Fitting a minibinder to a phosphonate-binding protein

A surface rich in alanine, glycine and serine gives a binder few large side chains to grip, and leaves backbone groups that need hydrogen-bond partners once water is displaced. That was the problem at this site on the phosphonate-binding periplasmic protein from Synechococcales, where small residues lay among a few aromatic and charged ones.

Target sequence: MPTQKLQLSLAARLLTGIVVATAVASCGSGPLGTESPVLHIGAIPDQNPEKLNRLYSSLSAELSDQLKVPVEYVPVSNYPAAVTAFRTGSLDLVWFGGLTGVQARLQTPGAKVLAQRDIDAKFTSVFIANGASGLRPFSTGDQLTNLKGRRLSFGSESSTSGRLMPQYFMSQNGVGTDELAGGAPGFSGSHDATIAVVQSGAYEVGALNEQVWKSNVEDGRADPNKVSVIWRTPPYVDYHWVARPDLDERFGNGFTNKVQTALLAITADTPRGETILELFGAAEFIPAQNSDYDKIEAVGRQLGKIR

Starting binder, 64 residues: MKLKDMSDEQFLAYMKAMAEEYNYVHPDKKLSDEDAEKIFQEFRENGMDDYEEIMEYLEEILSE

Structure prediction before any mutation:
């Protein structure tokens, strides 16, 4: 059993954040003398790490075959770490939520949105409630006042579907986070964890990515007899791929367009493509561009999440 | 409501939920309810109340 000395060791280890980026710098041998550059892909850690590892291992293999360069998934520990790793060049191509993608582009001039899922143009969050709370489903946003005085958990502080947009719709309907129990929300760190902390009764209410809610119900991880959806947000734009501005310089002219083409070419016609799309909860990737996320930027500024 | 403002019952329920989530994604590593209770006591005694600190602590004790 670990001791209090181990707790202090944990705090010191927080500062070693992007371990794989360091390892990539050290894994430098290639058969042709000069090393081929490696495309480092990442994602916000919005779900359980084992699912993310399966998804991004499959995607790395697919993109490597399509692009004919090594592609490596580099996991990060939290949403801000994904933004930092993108800004510093440790990650080249990242699956962001709306807010984190805007933050990454603002911190890395010339970064480019390449693609989103078919569902991301009309994405939604759900508010879920523990049955013991006595909260019942409602259909209009003005009934969000039912959340006043409740223990509410968001996911990550940097989440779009698990924080920003749920909080935005609360504020539009007269519910400040300072009107929640204890004068503040809680945070679980991820969508999966939001379900867990609401289902346990630690929090009465949670807000999260609707696709993750549905997946957890299908997998038996969420029991709809213990936790129910009480409200679904209007649609908004959310997840997308963002590429660093220097890919063409590093990988050759037209490489950024090849990355976009490779993402758009993923189909369920192959077992690997089907697996990738199933794990993303999507039928396809579709083109997207920077301006598609201007509304998310505006909401982020309104709520003080973007300066 | 921040974790530091929760009753002991609520925070313990939070810790058990996070341990169960951890066990689900790491099937060869198992935190018992007893382990979650010990971690909860340690966090309360040290004033640790941040979900990221909790997750990093869980990762460290199970990583070898």
């Amino acid at each position: 059993m670990p001791t209090q000395k181990l707790q202090l060791s944990l705090a010191a280890r927080l500062l070693t954040g992007i371990v794989v980026a360091t390892a990539v710098a050290s894994c430098g041998s290639g058969p042709l003398g000069t090393e081929s550059p490696v495309l480092h892909i990442g994602a916000i850690p919005d779900q359980n790490p084992e699912k993310l590892n399966r998804l991004y291992s499959s995607l790395s293999a697919e993109l490597s075959d399509q692009l004919k360069v090594p592609v490596e998934y580099v996991p990060v520990s939290n949403y801000p770490a994904a933004v930092t790793a993108f800004r510093t060049g440790s990650l080249d191509l990242v699956w962001f939520g709306g807010l984190t993608g805007v933050q990454a582009r603002l911190q890395t001039p010339g970064a480019k949105v390449l693609a989103q899922r078919d569902i991301d143009a009309k994405f939604t969050s759900v508010f879920i409630a523990n049955g013991a709370s006595g909260l019942r489903p409602f259909s209009t946003g003005d009934q969000l006042t039912n959340l006043k005085g409740r223990r509410l958990s968001f996911g990550s502080e940097s989440s779009t579907s698990g924080r920003l947009m749920p909080q935005y719709f609360m504020s539009q309907n007269g519910v400040g986070t300072d009107e929640l129990a204890g004068g503040a929300p809680g945070f679980s760190g991820s969508h999966d964890a939001t379900i867990a902390v609401v289902q346990s009764g630690a929090y009465e209410v949670g807000a999260l990515n609707e696709q993750v809610w549905k997946s957890n119900v299908e997998d038996g991880r969420a029991d709809p007899n213990k936790v129910s959806v009480i409200w679904r947000t209007p649609p908004y734009v959310d997840y997308h791929w963002v590429a660093r501005p220097d890919l063409d310089e590093r990988f050759g002219n037209g490489f950024t367009n090849k990355v976009q083409t490779a993402l758009l070419a993923i189909t369920a016609d192959t077992p690997r493509g089907e697996t990738i799309l199933e794990l993303f909860g999507a039928a396809e990737f579709i083109p997207a561009q920077n301006s598609d996320y201007d509304k998310i930027e505006a909401v982020g500024r309104q709520l003080g999440k973007i300066r | 409501m921040k974790l530091k403002d929760m009753s002991d019952e609520q925070f313990l329920a939070y810790m058990k939920a996070m341990a169960e989530e951890y066990n689900y994604v790491h099937p060869d590593k198992k935190l018992s309810d007893e382990d979650a209770e010990k971690i909860f006591q340690e966090f309360r005694e040290n004033g640790m109340d941040d979900y990221e600190e909790i997750m990093e602590y869980l990762e460290e004790i199970l990583s070898e």

All structures and outcomes here were computed, so statements about binding describe predicted interface quality, untested by experiment.

At the start, the binder's Met1 formed main-chain hydrogen bonds with target Ala181 and Ala184. Along its first helix, Tyr14 lay against target Val197, Ala202 and Tyr203 and hydrogen-bonded to the backbone of Phe187. From the third helix, Tyr51 covered the target loop from Phe187 to Gly189. Each mutant was made from the best design so far, the template, and compared with it.

The first replacement, E42A, removed a glutamate in the binder's second helix that only grazed target Pro2. For this binder, it was predicted to hinder binding. Ala42 had no lasting target contact, and the binder shifted, bringing its Tyr57 onto target Leu8 and taking its Glu60 off target Ser9. These peripheral changes did not clearly explain the loss, and Glu42 stayed.

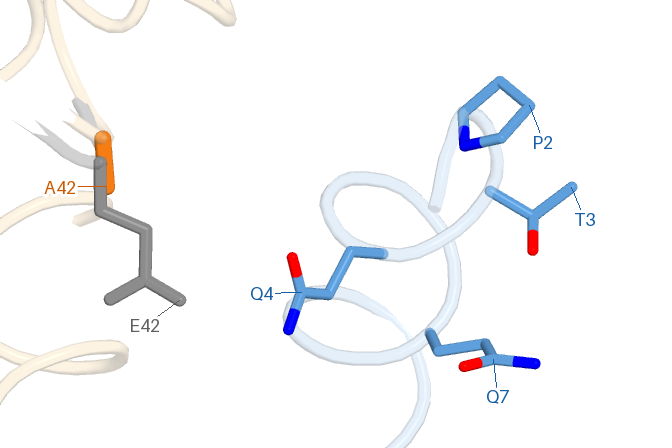
E42A near target Pro2, Thr3, Gln4 and Gln7, with the old side chain in gray, the new one in orange and target residues in blue. In every panel, a dashed line is a polar contact in that particular model; the text counts only contacts that most of the models share.

E56D shortened a glutamate in the third helix that brushed target Leu14. Predicted affinity following this replacement turned out about the same. Aspartate kept the charge and only skimmed target Leu10 and Arg13, suggesting that little depended on side-chain length here. The template was unchanged.

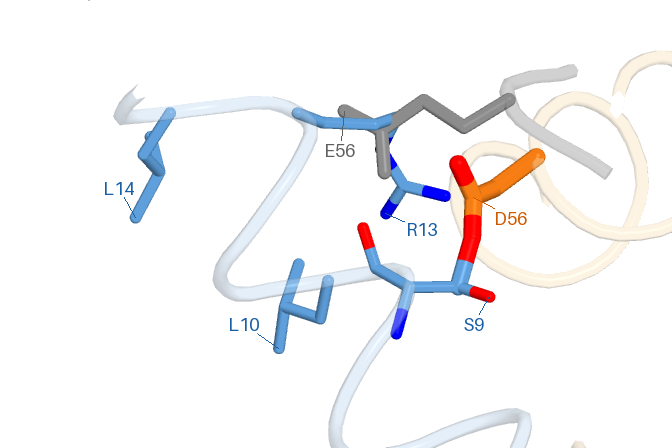
E56D with target Ser9, Leu10, Arg13 and Leu14.

E56A cut the same glutamate back to a methyl group. For this mutant, modelled binding persisted essentially unchanged. Ala56 made no steady contact, and the binder moved, again separating its Glu60 from target Ser9. Neither that contact nor the charge at position 56 seemed important, and the replacement was not kept.

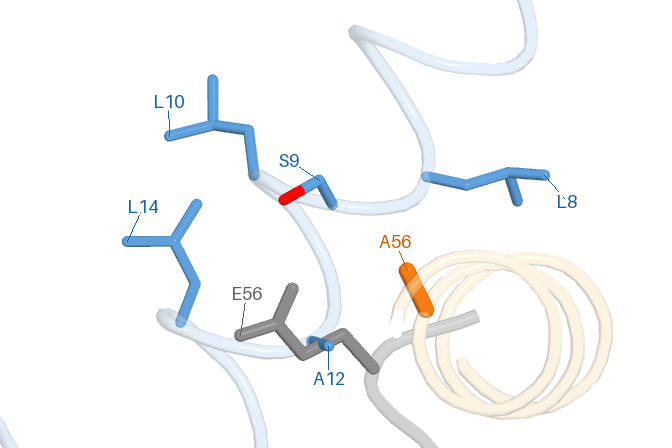
E56A with target Leu8, Ser9, Leu10, Ala12 and Leu14.

M1I, A17I and E56M came together. Besides its backbone bonds, binder Met1 rested on target Arg151, Ala181 and Gly182, while Ala17 sat against target Ala196 and Val197, and Glu56 was peripheral. Versus the template, this mutant was predicted to bind worse and was dropped. In a shifted pose, Ile1 lay on target Ser188 and Tyr203 without the bonds to Ala181 and Ala184, Ile17 moved to target Asp192 and Ala193, and Met56 found no partner. Branched side chains may have fitted poorly where the chains approached closely, though no single replacement could be blamed.

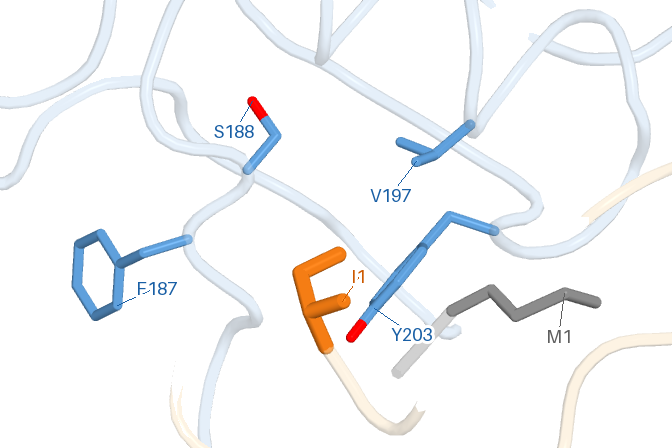
M1I with target Phe187, Ser188, Val197 and Tyr203, the old binder superimposed on the new pose.

The next mutant combined Y51F, E60K and I61L in the third helix. Tyr51 covered target Phe187 to Gly189, Glu60 touched target Ser9, and Ile61 had no regular target contact. For this binder, the combination was computed to be roughly binding-neutral, and the template stood. Despite a shift in pose, Phe51 covered the same loop. Lys60 and Leu61 did not engage the target, while binder Leu31 reached target Leu14. The ring at position 51 apparently could do its job without the hydroxyl.

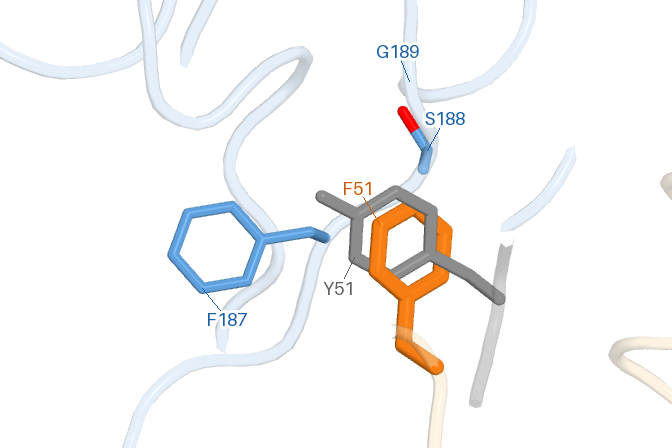
Y51F with target Phe187, Ser188 and Gly189, the old binder superimposed on the new pose.

M18F, Y24R and M48I followed. Binder Met18 lightly touched target Ser188, Ala193 and Val197, Tyr24 leaned on target Arg221, and Met48 lay in a loop without steady target contact. Predicted affinity following these replacements turned out far lower, and they were discarded. The binder could not be placed reliably, so no new contacts could be read. Arg24 might have repelled target Arg221, or the rigid Phe18 might have crowded the interface, but both ideas remained conjecture.

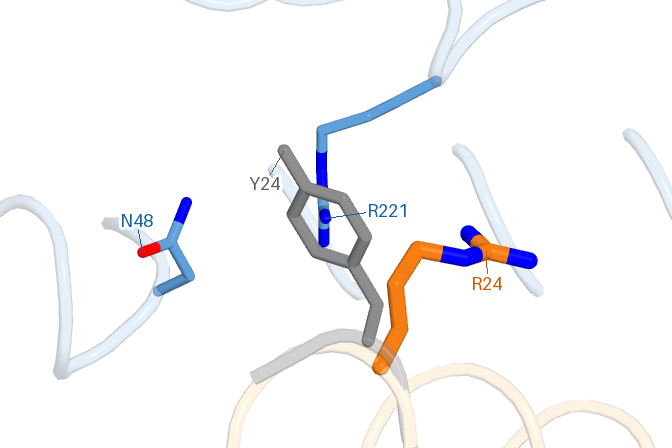
Y24R with target Asn48 and Arg221.

Another mutant carried L3Y, M6S and V25L. Binder Leu3 grazed target Tyr203, Met6 lay on target Ala202 and Tyr203, and Val25 met target Pro49. For this mutant, modelled binding deteriorated sharply, so the template was retained. Again there was no trustworthy arrangement of the complex. Serine would have supplied much less nonpolar surface than Met6, but its effect could not be separated from those of the two enlarged side chains.

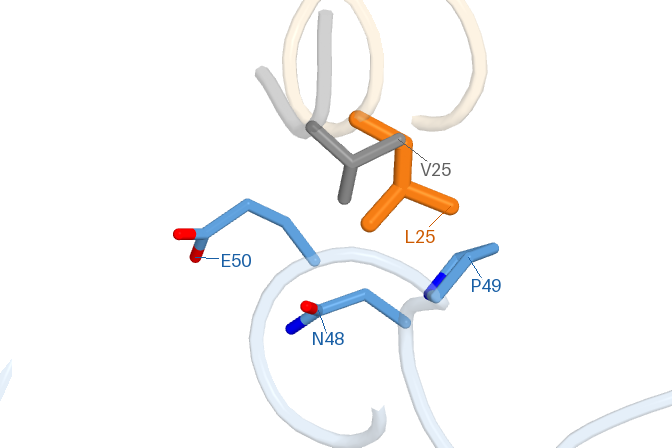
V25L with target Asn48, Pro49 and Glu50, the mutant superimposed on the earlier design's pose.

Y51M exchanged the ring over target Phe187, Ser188 and Gly189 for a flexible thioether chain. Versus the template, it was predicted to bind worse and was not kept. Met51 held only Ser188, the binder shifted, and its Tyr14 lost the hydrogen bond to the target's Phe187 backbone. A broad, flat ring probably covered this loop better and helped keep the first helix in register.

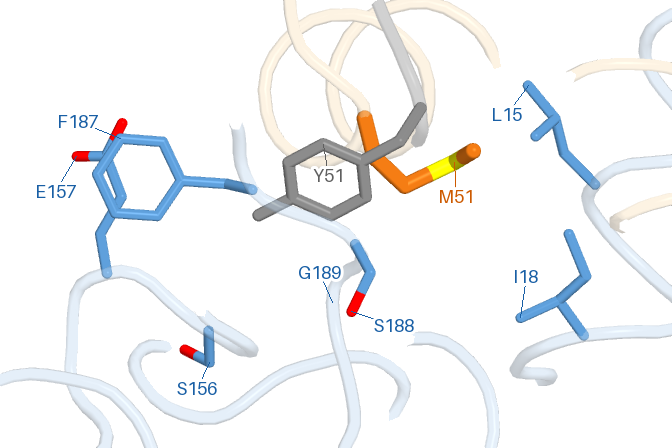
Y51M with nearby target residues, including Glu157, Phe187, Ser188 and Gly189.

M55L altered a methionine in the third helix that had no persistent contact with the target. For this binder, the replacement was predicted to help binding, and the mutant became the template. Leu55 made no steady target contact either, so the contacts offered no explanation. Leucine, being less flexible and well suited to helices, may have steadied the binder's own fold.

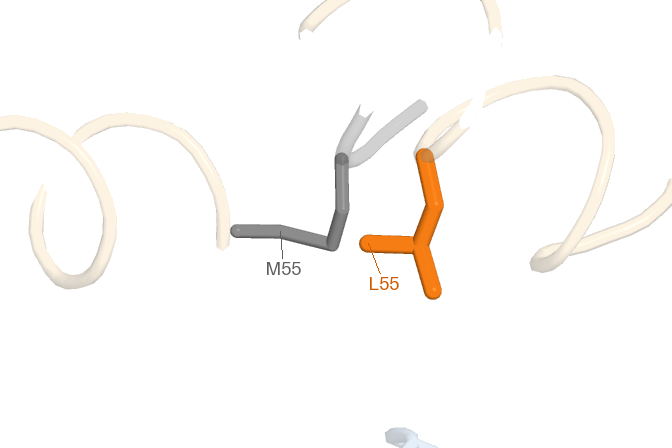
M55L, with no target residue near enough to be drawn.

Y14W, Y24D and V25S were made on the Leu55 template. There, binder Tyr14 retained its packing and its bond to target Phe187, Tyr24 touched target Asn48 and Arg221, and Val25 touched target Asn48 and Pro49. Computed affinity following these replacements turned out much lower, and the mutant was set aside. Trp14 still lay on target Val197, Ala202 and Tyr203 but lacked the backbone bond, and Asp24 scarcely reached its neighbours. Ser25 kept Pro49 and hydrogen-bonded to Asn48. Losing the Tyr14 hydroxyl and the Tyr24 ring plausibly outweighed that gain, although neither loss was tested alone.

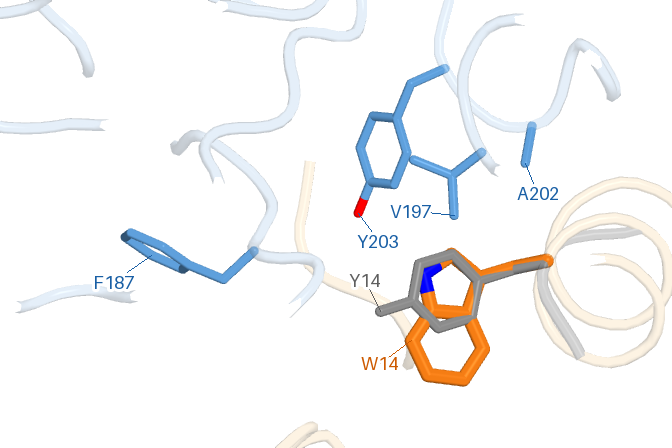
Y14W with target Phe187, Val197, Ala202 and Tyr203, the old binder superimposed on the new pose.

Next came E21Y, V25S and H26Y. Binder Glu21 formed a salt bridge with target Arg221 but also lay against Ala193 and the like-charged Asp192. Val25 rested on target Asn48 and Pro49, and His26 had no stable target contact. For this mutant, predicted binding improved, and all three replacements entered the template. Tyr21 packed against target Asn48, Asp192 and Ala193, with hydrogen bonds to Ser190, Asp192 and the Asn48 backbone. Ser25 stayed on Pro49, Tyr26 remained unengaged, and binder Met18 settled onto target Ala193 and Val197. Trading charge repulsion for a hydrogen-bonded ring probably repaid the lost salt bridge, but the credit belonged to the set.

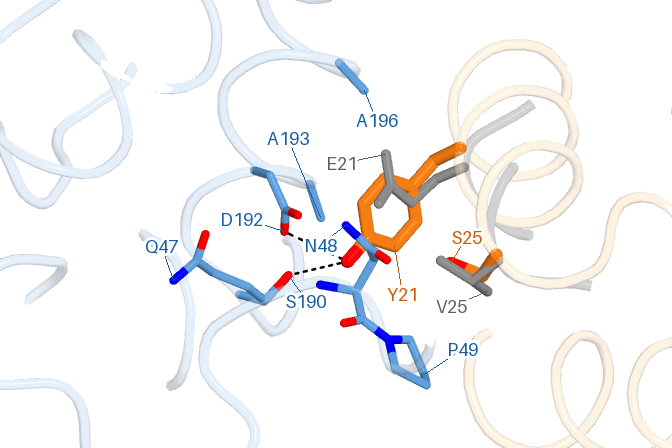
E21Y and V25S with target residues including Asn48, Pro49, Ser190, Asp192 and Ala193.

Y21Q, Y24N and Y51F then replaced three binder tyrosines. Tyr21 held the polar network just described, Tyr24 lay on target Arg221, and Tyr51 now touched target Glu157 and Phe187. Versus the template, this mutant was predicted to bind worse and went no further. Gln21 touched target Asp192, Ala193 and Ala196 without the hydrogen bonds, Asn24 made only glancing contacts, and Phe51 kept the tyrosine's partners while adding Gly189. Since Phe51 had been tolerated in an earlier combination, positions 21 and 24 were the likelier source of the loss.

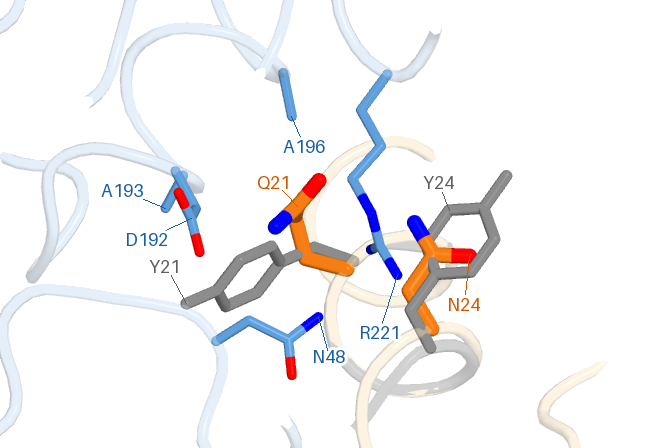
Y21Q and Y24N with target Asn48, Asp192, Ala193, Ala196 and Arg221, the old binder superimposed on the new pose.

M18L, Y51Q and Y57I were tried together. Binder Met18 sat on target Ala193 and Val197, Tyr51 on target Glu157 and Phe187, and Tyr57 had no steady partner on the target. For this binder, the combination was predicted to hinder binding severely, and it was rejected. Leu18 only brushed Val197, while Gln51 lay along target Gly186 and Phe187, hydrogen-bonding to the Phe187 backbone and Tyr203. Ile57 reached target Arg13, and other contacts appeared near the target's amino terminus. However, binder Gln10 left target Arg151, Tyr14 left Ala202, and Tyr21 lost its bond to Asp192. The new contacts apparently could not make up for a loosened first helix.

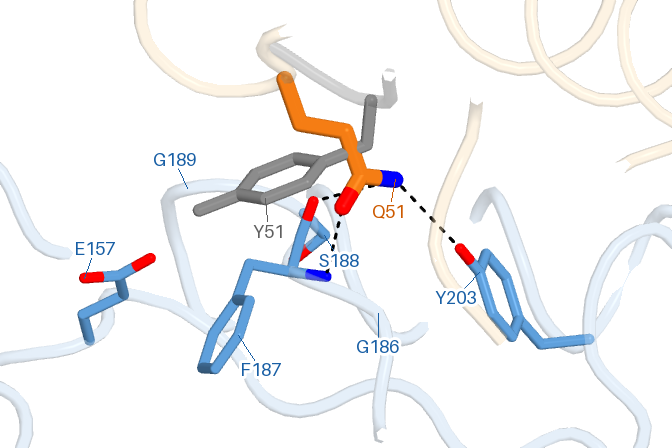
Y51Q with target residues including Glu157, Gly186, Phe187 and Tyr203.

Y51Q was also made alone, removing the ring that touched target Glu157 and Phe187. Predicted affinity following it turned out lower, so Tyr51 stayed. Gln51 again bonded to the target's Phe187 backbone and Tyr203, while binder Tyr14 lost its own bond to Phe187 and its packing on Ala202 and Tyr203. Glutamine may have competed with Tyr14, though methionine had also disrupted that bond, pointing to the missing ring as a common cause. The larger loss in the preceding mutant suggested a further cost from M18L, Y57I or both.

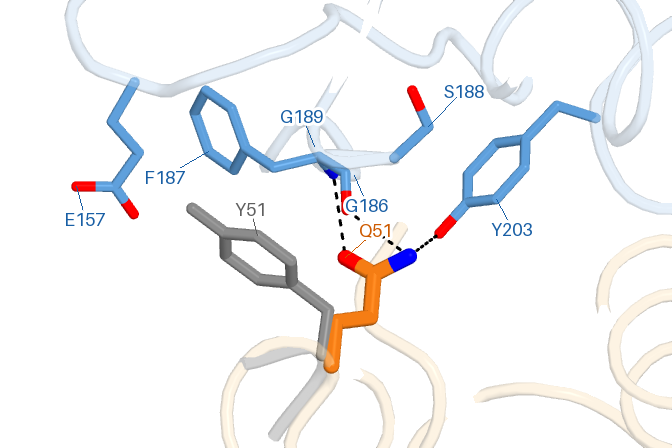
Y51Q with target Glu157, Gly186 through Gly189, and Tyr203.

S25E put a longer, charged side chain in place of the serine resting on target Pro49. For this mutant, modelled binding deteriorated, and Ser25 was kept. Glu25 touched target Asn48 and formed a salt bridge with Arg221, and binder Tyr51 regained target Ser188 and Gly189. Meanwhile, binder Tyr21 lost its bond to target Asp192, and Gln10 came off target Arg151. The salt bridge may have come at the price of a poorer fit along the first helix.

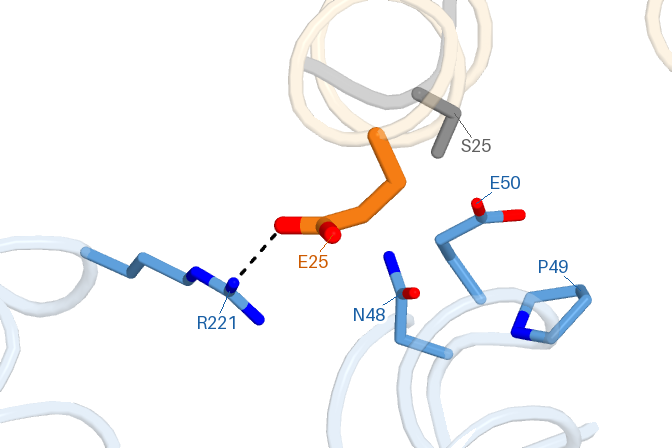
S25E with target Asn48, Pro49, Glu50 and Arg221.

The best design overall carried E21Y, V25S, H26Y and M55L. It was predicted to bind better than the starting binder, with a confidently modelled interface.

Final sequence: MKLKDMSDEQFLAYMKAMAEYYNYSYPDKKLSDEDAEKIFQEFRENGMDDYEEILEYLEEILSE

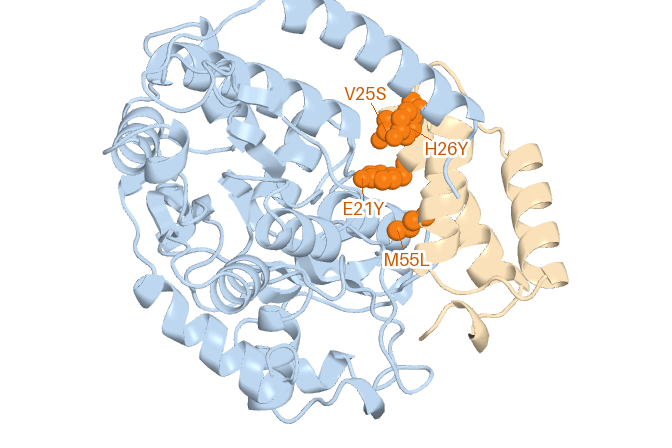
The whole final complex, with the target in pale blue, the binder in pale orange and side chains that differ from the start as orange spheres.

The predictions favored a binder whose first helix carried the interface, with tyrosines that both packed and hydrogen-bonded: Tyr14 at the target's Phe187 backbone, and Tyr21 among target Asn48, Ser190 and Asp192. Around them, the preferred design had a small Ala17, a flexible nonpolar Met18, an aromatic Tyr24 against target Arg221, and a compact, uncharged residue at position 25 beside target Pro49. Binder Met1 and Met6 held the other end of the site, and position 51 favored an aromatic ring over target Phe187. Leucine was preferred at position 55, outside the interface. The evidence was most direct at positions 25, 51 and 55, since the other preferences came from combined replacements. The models argued against methionine or glutamine at 51, glutamate at 25, alanine at 42 and probably an acid facing target Asp192, and more generally against new polar contacts gained at the expense of those made by binder Tyr14 and Tyr21.